Fitting a nanobody to Spiroplasma YbeY

An aspartate sits on a strand of the endoribonuclease YbeY from Spiroplasma, a negative charge with aromatic side chains for neighbors. The surface around it is the site for this nanobody design. All structures here are computed, and every change in binding is a prediction rather than a measurement.

The target sequence: MKDLLEFNYQTDEDLIGYELLFNNLLKSTKEILKIDQILSLSVNYIDPLNSKELNNNYRGKDYVGDVISFPIDDDFGIYEQLGFKEIGDIFITFDEAQRKAQKYNHSIKEEMAWLFTHGLLHILGYDHETSEEDEKEMFELTNKILEKQNLEYIMPY

The starting nanobody: QVKLQESGGGLVQPGGSLRLSCASSVPFFFISLMGWYRQAPGKQRELVAGIIRIRRIVYADSVKGRFTISRDDAKNTVFLQMNSLTTEDTAVYYCNAVGPDGYGLKPYWGQGTQVTVSS

Computed backbone of the complex, before any changes:
Amino acid sequence: MKDLLEFNYQTDEDLIGYELLFNNLLKSTKEILKIDQILSLSVNYIDPLNSKELNNNYRGKDYVGDVISFPIDDDFGIYEQLGFKEIGDIFITFDEAQRKAQKYNHSIKEEMAWLFTHGLLHILGYDHETSEEDEKEMFELTNKILEKQNLEYIMPY
Amino acid sequence: QVKLQESGGGLVQPGGSLRLSCASSVPFFFISLMGWYRQAPGKQRELVAGIIRIRRIVYADSVKGRFTISRDDAKNTVFLQMNSLTTEDTAVYYCNAVGPDGYGLKPYWGQGTQVTVSS
């Protein structure tokens, strides 16, 4: 039974071409982390105004996020009847991804792959904001996953 | 904060129908799940129907074929059409949403609406 990666397009851009890439990154992530469970998650493409609203209303931040992710914080029996593990929702702002790809001289494909993988690791419980060691571990893990898809990401300064 | 407002409960005869509504304070694309639970006296709250993300619909076995969940994204409202009601359907019906709160997804609940099926 396959993982359930649902794509929700809230903007006008034609981004269907990234679905195969993101499914492959999910598969690579599961292989590296040795996850056997069937996972359910979403990728939601939003515009910059909705990204800022999401950050402001729910995370106490006042800026446009390139990727914002929400792990399942609590499973008080809401998802028990499903037959797979709901792990969370990932929100990507393509306009911001384009800006960063240009700013850091990455291809848009590399930028999108990084953003999805970063969001995925976050909803799987990796947090890079608690220490330098956590940040380094998450960066190294992300690169390992991207390398399985013949991609490379150089961390911007 | 997601806030939920239920309506449409009431008294109905067996075999009758009711339509419940639940309006959300936020657009549905921020919400992971919208749904209905019910709780009869002396029983645990149980899932009735839900819409997960855009289109994945689940029903409790006891209501399949009789109840239909649907949504109107323009009104940020989810509906539960309840047909062929029996006395076993008597309960308080709660609207539920799972959506963002801080760094995770959290359940939100309405106040509940009473449905009573009785001769």
């Amino acid at each position: 039974m396959k993982d359930l990666l649902e794509f929700n397009y809230q903007t006008d851009e034609d981004l269907i071409g990234y679905e195969l890439l993101f499914n492959n990154l999910l598969k690579s992530t599961k292989e590296i982390l040795k996850i056997d469970q069937i996972l359910s998650l979403s990728v939601n493409y939003i515009d910059p105004l909705n990204s800022k609203e999401l950050n402001n209303n729910y995370r106490g931040k006042d800026y446009v996020g390139d990727v914002i992710s929400f792990p399942i914080d609590d499973d008080f029996g809401i998802y028990e009847q499903l037959g797979f593990k709901e792990i969370g929702d990932i929100f990507i702002t393509f306009d911001e991804a384009q800006r960063k790809a240009q700013k850091y001289n990455h291809s848009i494909k590399e930028e999108m792959a990084w953003l999805f993988t970063h969001g995925l690791l976050h909803i799987l419980g990796y947090d890079h904001e608690t220490s330098e060691e956590d940040e380094k571990e998450m960066f190294e893990l992300t690169n390992k996953i991207l390398e399985k898809q013949n991609l490379e990401y150089i961390m911007p300064y | 904060q997601v806030k939920l407002q239920e309506s449409g409960g009431g008294l109905v005869q067996p075999g009758g129908s009711l339509r419940l509504s639940c309006a959300s304070s936020v657009p549905f694309f921020f919400i992971s799940l919208m749904g209905w639970y019910r709780q009869a006296p002396g029983k645990q709250r149980e899932l009735v129907a839900g819409i997960i993300r855009i289109r994945r619909i689940v029903y409790a076995d006891s209501v399949k074929g009789r109840f239909t969940i649907s949504r109107d994204d323009a009104k940020n409202t989810v509906f539960l059409q309840m047909n062929s009601l029996t006395t076993e359907d008597t309960a308080v019906y709660y609207c539920n949403a799972v959506g963002p709160d801080g760094y995770g997804l959290k359940p939100y609940w309405g106040q509940g609406t009473q449905v009573t099926v009785s001769s």

Numbering runs sequentially along each chain, without an antibody scheme. At the start, the binder's CDR1 lies against target Q10, I46 and a helix carrying N50 and L54. CDR2 faces strands and the acidic E6, E86 and D89, while CDR3 reaches Y58 and F70. Each variant makes one or two replacements in the best binder so far, called the parent.

Does S32->H/I54->Q hurt binding? No, it is predicted to help. In CDR1, S32 only grazes target D89, whereas histidine hydrogen bonds to D89 and Y79 and rests against E86. In CDR2, Q54 keeps the isoleucine's contact with target N8 and adds a backbone hydrogen bond to E6. A longer hydrogen-bond donor plausibly suits the acidic patch, though either replacement could be responsible. Both carry forward.

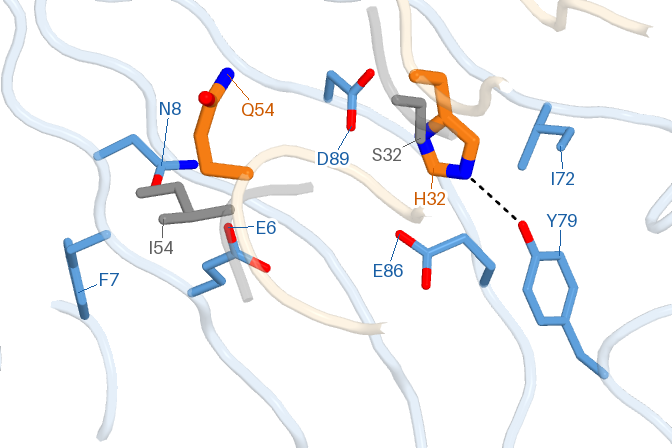
S32->H/I54->Q near target E6, N8, Y79 and D89, with old side chains gray, new ones orange and target residues blue. The close-ups each come from a single predicted structure, whose polar contacts are dashed; only those that persist from model to model count as bonds in the text.

Is predicted binding gained or reduced with R53->S? Neither; it's about unchanged. This CDR2 arginine forms a salt bridge with target D89 and a hydrogen bond with N44. Serine gives up both but bonds to E6 and, through its backbone, N8. Binder H32 also swaps its bond to target Y79 for one to E86. The new bonds may offset the losses, and the parent stays.

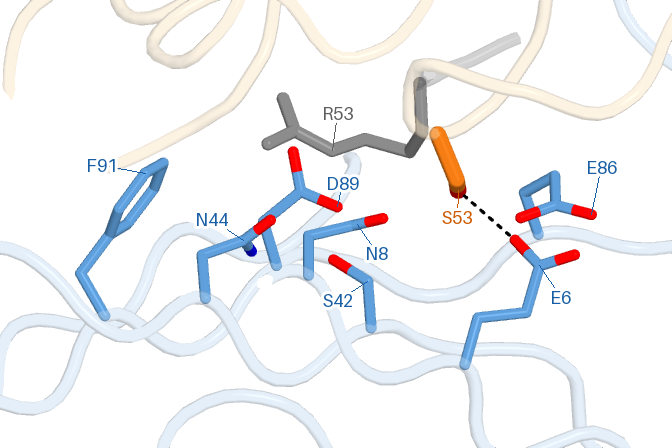
R53->S among target E6, N8, N44 and D89.

Would the Y103->M variant bind more weakly or more strongly than the parent? Probably neither; the prediction is roughly equal. The CDR3 tyrosine leans on target R59, while methionine only brushes residues such as F70 and H122. The ring's contact seems dispensable, and the replacement is not kept.

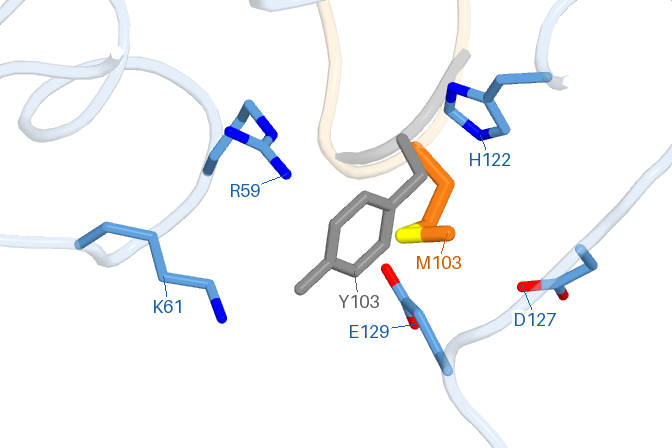
Y103->M near target R59, H122 and E129.

Is the L105->P variant a weaker or stronger partner? Far weaker, by prediction, and no reliable bound arrangement emerges. In CDR3, L105 nestles against target F70, P71 and I72, with a backbone-to-backbone hydrogen bond to P71. Proline lacks an amide hydrogen and restricts the backbone, so it may disrupt that pairing. Leucine stays.

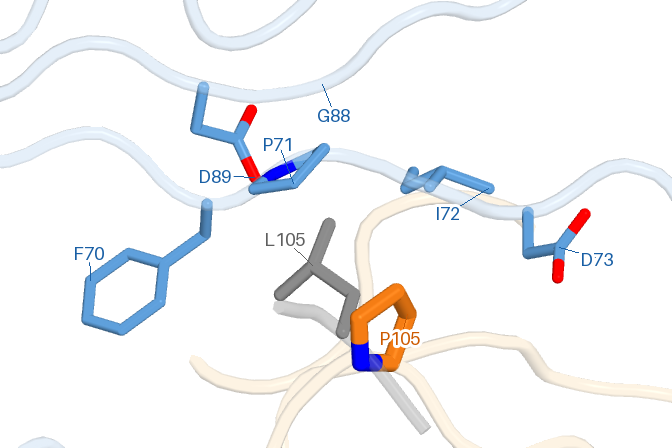
L105->P beside target F70, P71 and I72.

What does F29->Y/V98->A do to binding? It weakens predicted binding greatly, leaving the model unsure where the binder sits. The parent's F29, in CDR1, fits among target Q10, N44, I46 and F91, and V98, in CDR3, touches F76. An added hydroxyl might crowd the first spot, and alanine might underfill the second. The causes can't be separated, and both replacements are dropped.

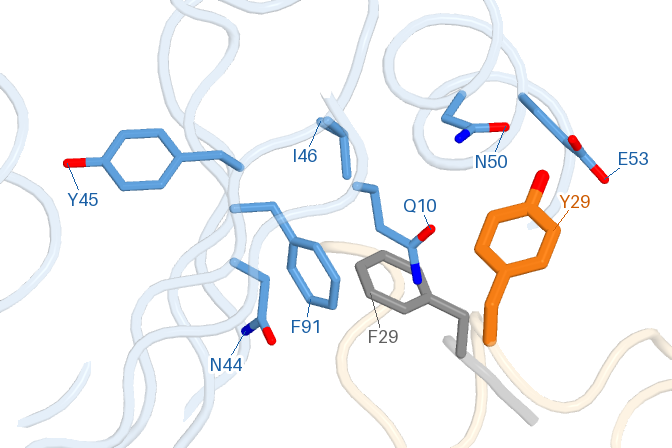
F29->Y near target Q10, N44, I46 and F91, with the variant laid onto the parent's pose.

How does the F30->S/R53->H variant fare against the parent? About equally, in the model. CDR1's F30 lies along target N50, E53 and L54, and serine gives up most of that contact. H53 loses the salt bridge to target D89 but hydrogen bonds to E6 and E86. The acidic patch appears to offer alternative partners here. The parent is unchanged.

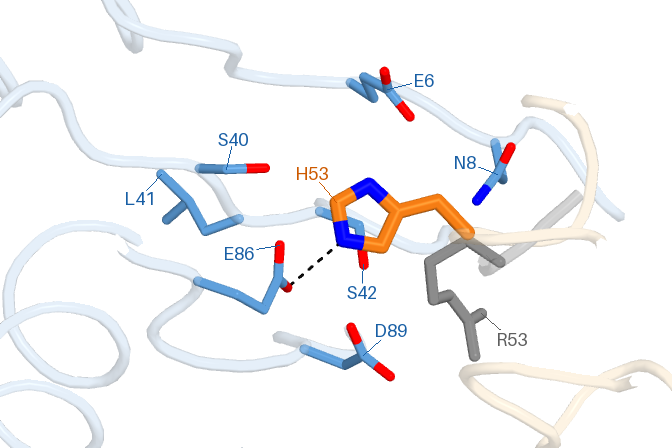
R53->H among target E6, S42, E86 and D89.

Does V26->W/L105->H hurt binding? Yes, the model expects it to. In CDR1, tryptophan settles against target N57 and Y58, where valine only skims Y58. H105 still contacts target F70 and I72 and bonds to D89, but the backbone-to-backbone bond with P71 gives way to a side-chain one. That position may prefer a nonpolar group, though tryptophan could also be the cost. Neither is kept.

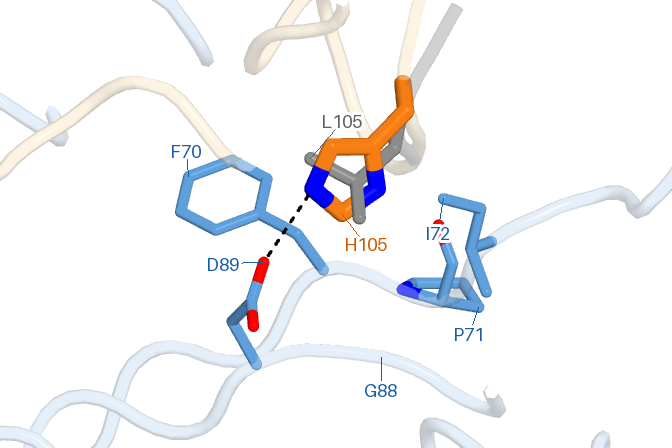
L105->H beside target F70, P71, I72 and D89.

Is binding gained or reduced with D101->G/Y103->D? Gained, according to the prediction. Both positions are in CDR3. Residue 101 only grazes target Y58 before and after, and D103 trades the tyrosine's contact with R59 for faint ones around F70 and H122. The contacts don't explain the gain, although glycine may let the loop bend more easily. This pair joins the parent.

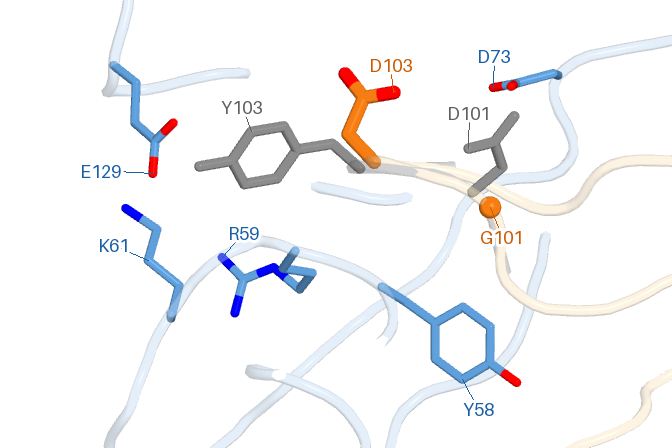
D101->G/Y103->D near target Y58, R59 and K61.

Would the R55->K/L105->D variant bind more weakly or more strongly than the parent? Much more weakly, the model suggests. In CDR2, R55 rests against target E6, while lysine bonds to the backbone of F7. D105 keeps the backbone bond to target P71 but loses contact with F70 and puts a negative charge close to D89. Repulsion and poorer hydrophobic contact are plausible causes, though lysine may contribute. Both are discarded.

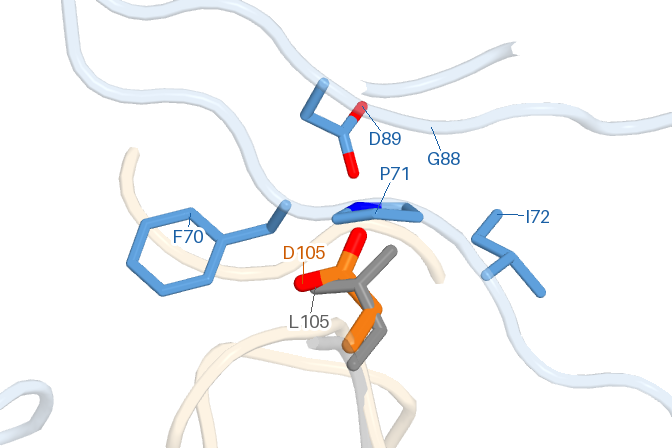
L105->D beside target F70, P71, I72 and D89.

Is the F30->Y variant a weaker or stronger partner? Stronger, it appears from the prediction. Phenylalanine lies against target N50 and L54. Tyrosine instead meets F91 and hydrogen bonds to Q10 and N50. The only chemical difference is a hydroxyl, which probably lets the ring engage those nearby amides. Y30 carries forward.

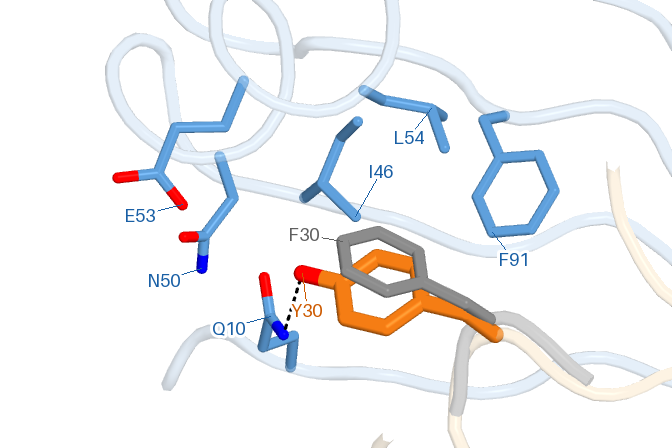
F30->Y among target Q10, N50, L54 and F91.

What does R53->S do to binding in this newer parent? It weakens predicted binding. The bonds to target D89 and N44 go again, but this time serine gains only the bond to E6. Binder F29 also slips away from target N8, N44 and F91. With less compensation, a previously neutral replacement seems to become costly, so arginine stays.

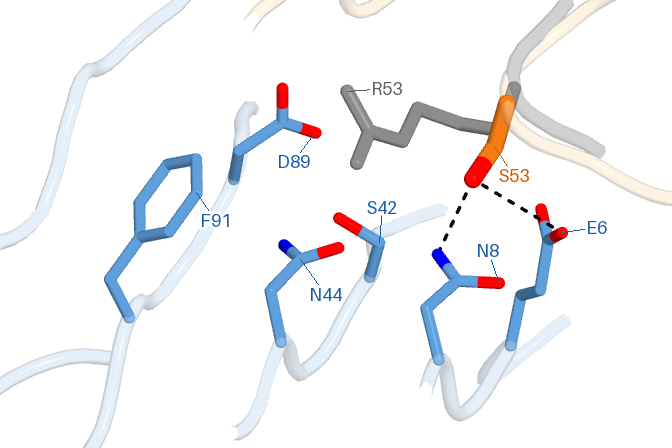
R53->S near target E6, S42, N44 and D89.

How does the V58->L variant fare against the parent? Better, in the model. Both side chains at this CDR2 position touch target L82, and the longer leucine may fit that hydrophobic spot more snugly. The loop's other contacts also change: binder I52 meets target E86, and binder R55 takes over from R56 at target L4 and S40. L58 is kept.

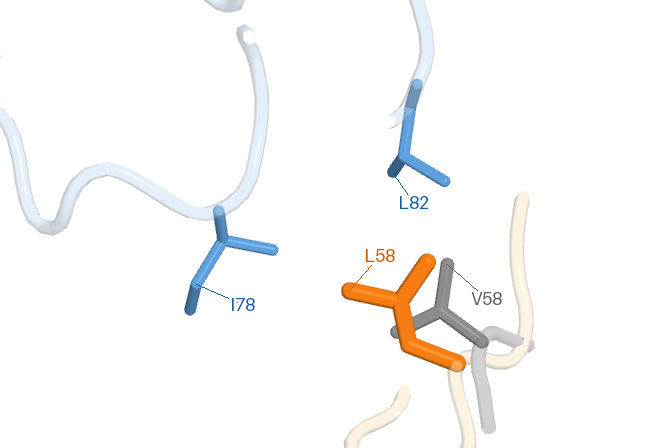
V58->L beside target I78 and L82.

Does Y30->F/Y108->T hurt binding? Yes, the prediction drops sharply. Without its hydroxyl, residue 30 loses target Q10 and F91 and returns to the helix at N50, E53 and L54. In CDR3, Y108 only skims target Y58, and threonine makes no lasting contact. The loss agrees with the earlier gain from Y30, though threonine may add to it. The parent stands.

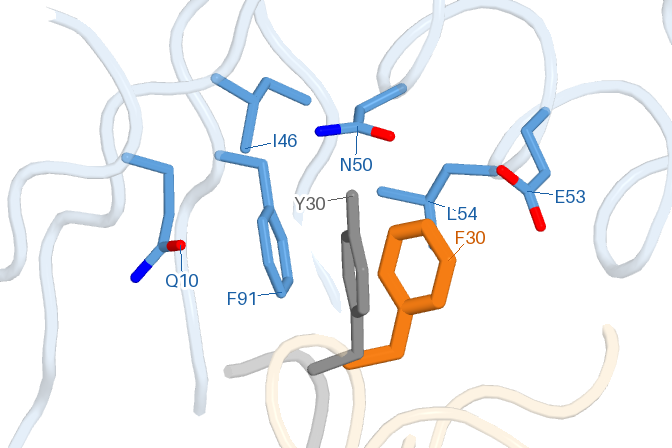
Y30->F among target Q10, N50, L54 and F91.

Is predicted binding gained or reduced with P100->F/G104->Y? Greatly reduced. In CDR3, F100 keeps proline's contacts with target L54, Y58 and F70 and adds F91. Y104 reaches target D73, where glycine only brushes F70 and P71. But the binder shifts, pulling its F29 off target N8 and N44 and breaking its Y30 bond to Q10. The new rings may be too bulky for the original fit, and neither is kept.

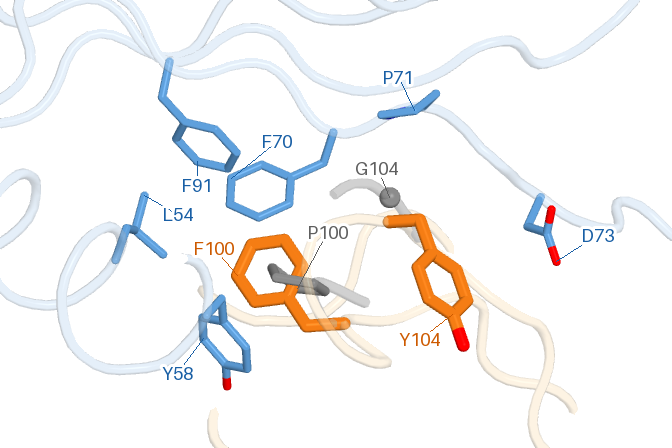
P100->F/G104->Y near target Y58, F70, D73 and F91.

Would the F29->W/R55->I variant bind more weakly or more strongly than the parent? Far more weakly, by prediction. Tryptophan keeps target Q10, I46 and F91 and adds N50, but loses N8, Y9 and N44. R55 by now forms salt bridges with target E6 and E86 and a hydrogen bond with S40, whereas isoleucine merely touches E6. Either an oversized ring or the lost charge could be responsible. Both are dropped.

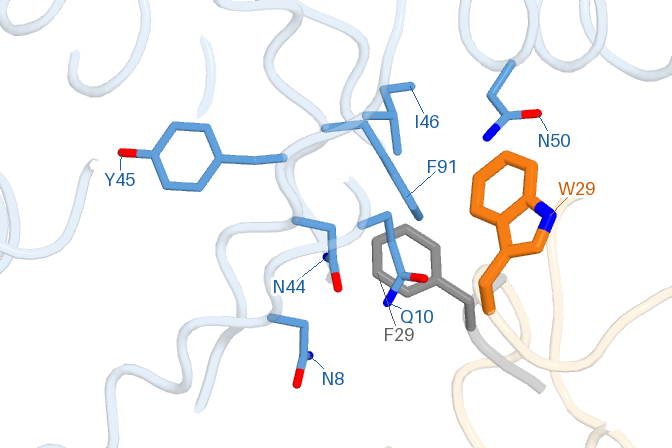
F29->W among target N8, Q10, N44, I46 and F91.

Is the R55->G/D103->W variant a weaker or stronger partner? Much weaker, the model indicates. Glycine forfeits the arginine's salt bridges and holds no stable contact, and binder Y30 loses target Q10. W103 leans on target R59, as the original tyrosine did. Losing arginine is the likelier cause, though this pair can't prove it. The parent is retained.

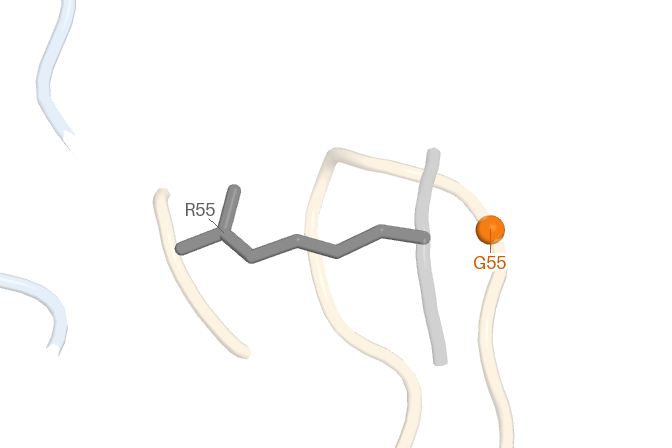
R55->G with the parent laid onto the variant's pose, and no target residue close enough to draw.

The best design combines F30->Y/S32->H/I54->Q/V58->L/D101->G/Y103->D. It is predicted to bind far better than the starting nanobody, with a confidently modelled interface.

Its sequence: QVKLQESGGGLVQPGGSLRLSCASSVPFFYIHLMGWYRQAPGKQRELVAGIIRQRRILYADSVKGRFTISRDDAKNTVFLQMNSLTTEDTAVYYCNAVGPGGDGLKPYWGQGTQVTVSS

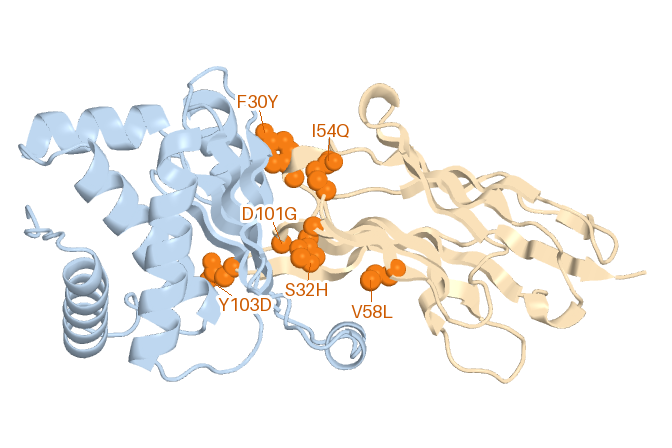
The final complex, with the target pale blue, the binder pale orange and side chains that differ from the start as orange spheres.

For this target, the predictions favor donors and positive charge facing the acidic patch: binder H32 and R53 at target D89, and binder R55 at target E6 and E86, with Q54 bonding through its backbone alongside. Beside that patch they favor two aromatics, binder F29 among target N44, I46 and F91, and binder Y30 with a hydroxyl for target Q10. Leucines suit the hydrophobic spots, with binder L58 at target L82 and binder L105 at target F70 to I72, where its backbone also pairs with P71. In CDR3, G101 and D103 are favored as a pair.

The predictions argue against proline at binder position 105. Less certainly, since these changes come only in pairs, they also disfavor polar or acidic groups there, larger rings at 29, added bulk at 100 and 104, and giving up the arginine at 55.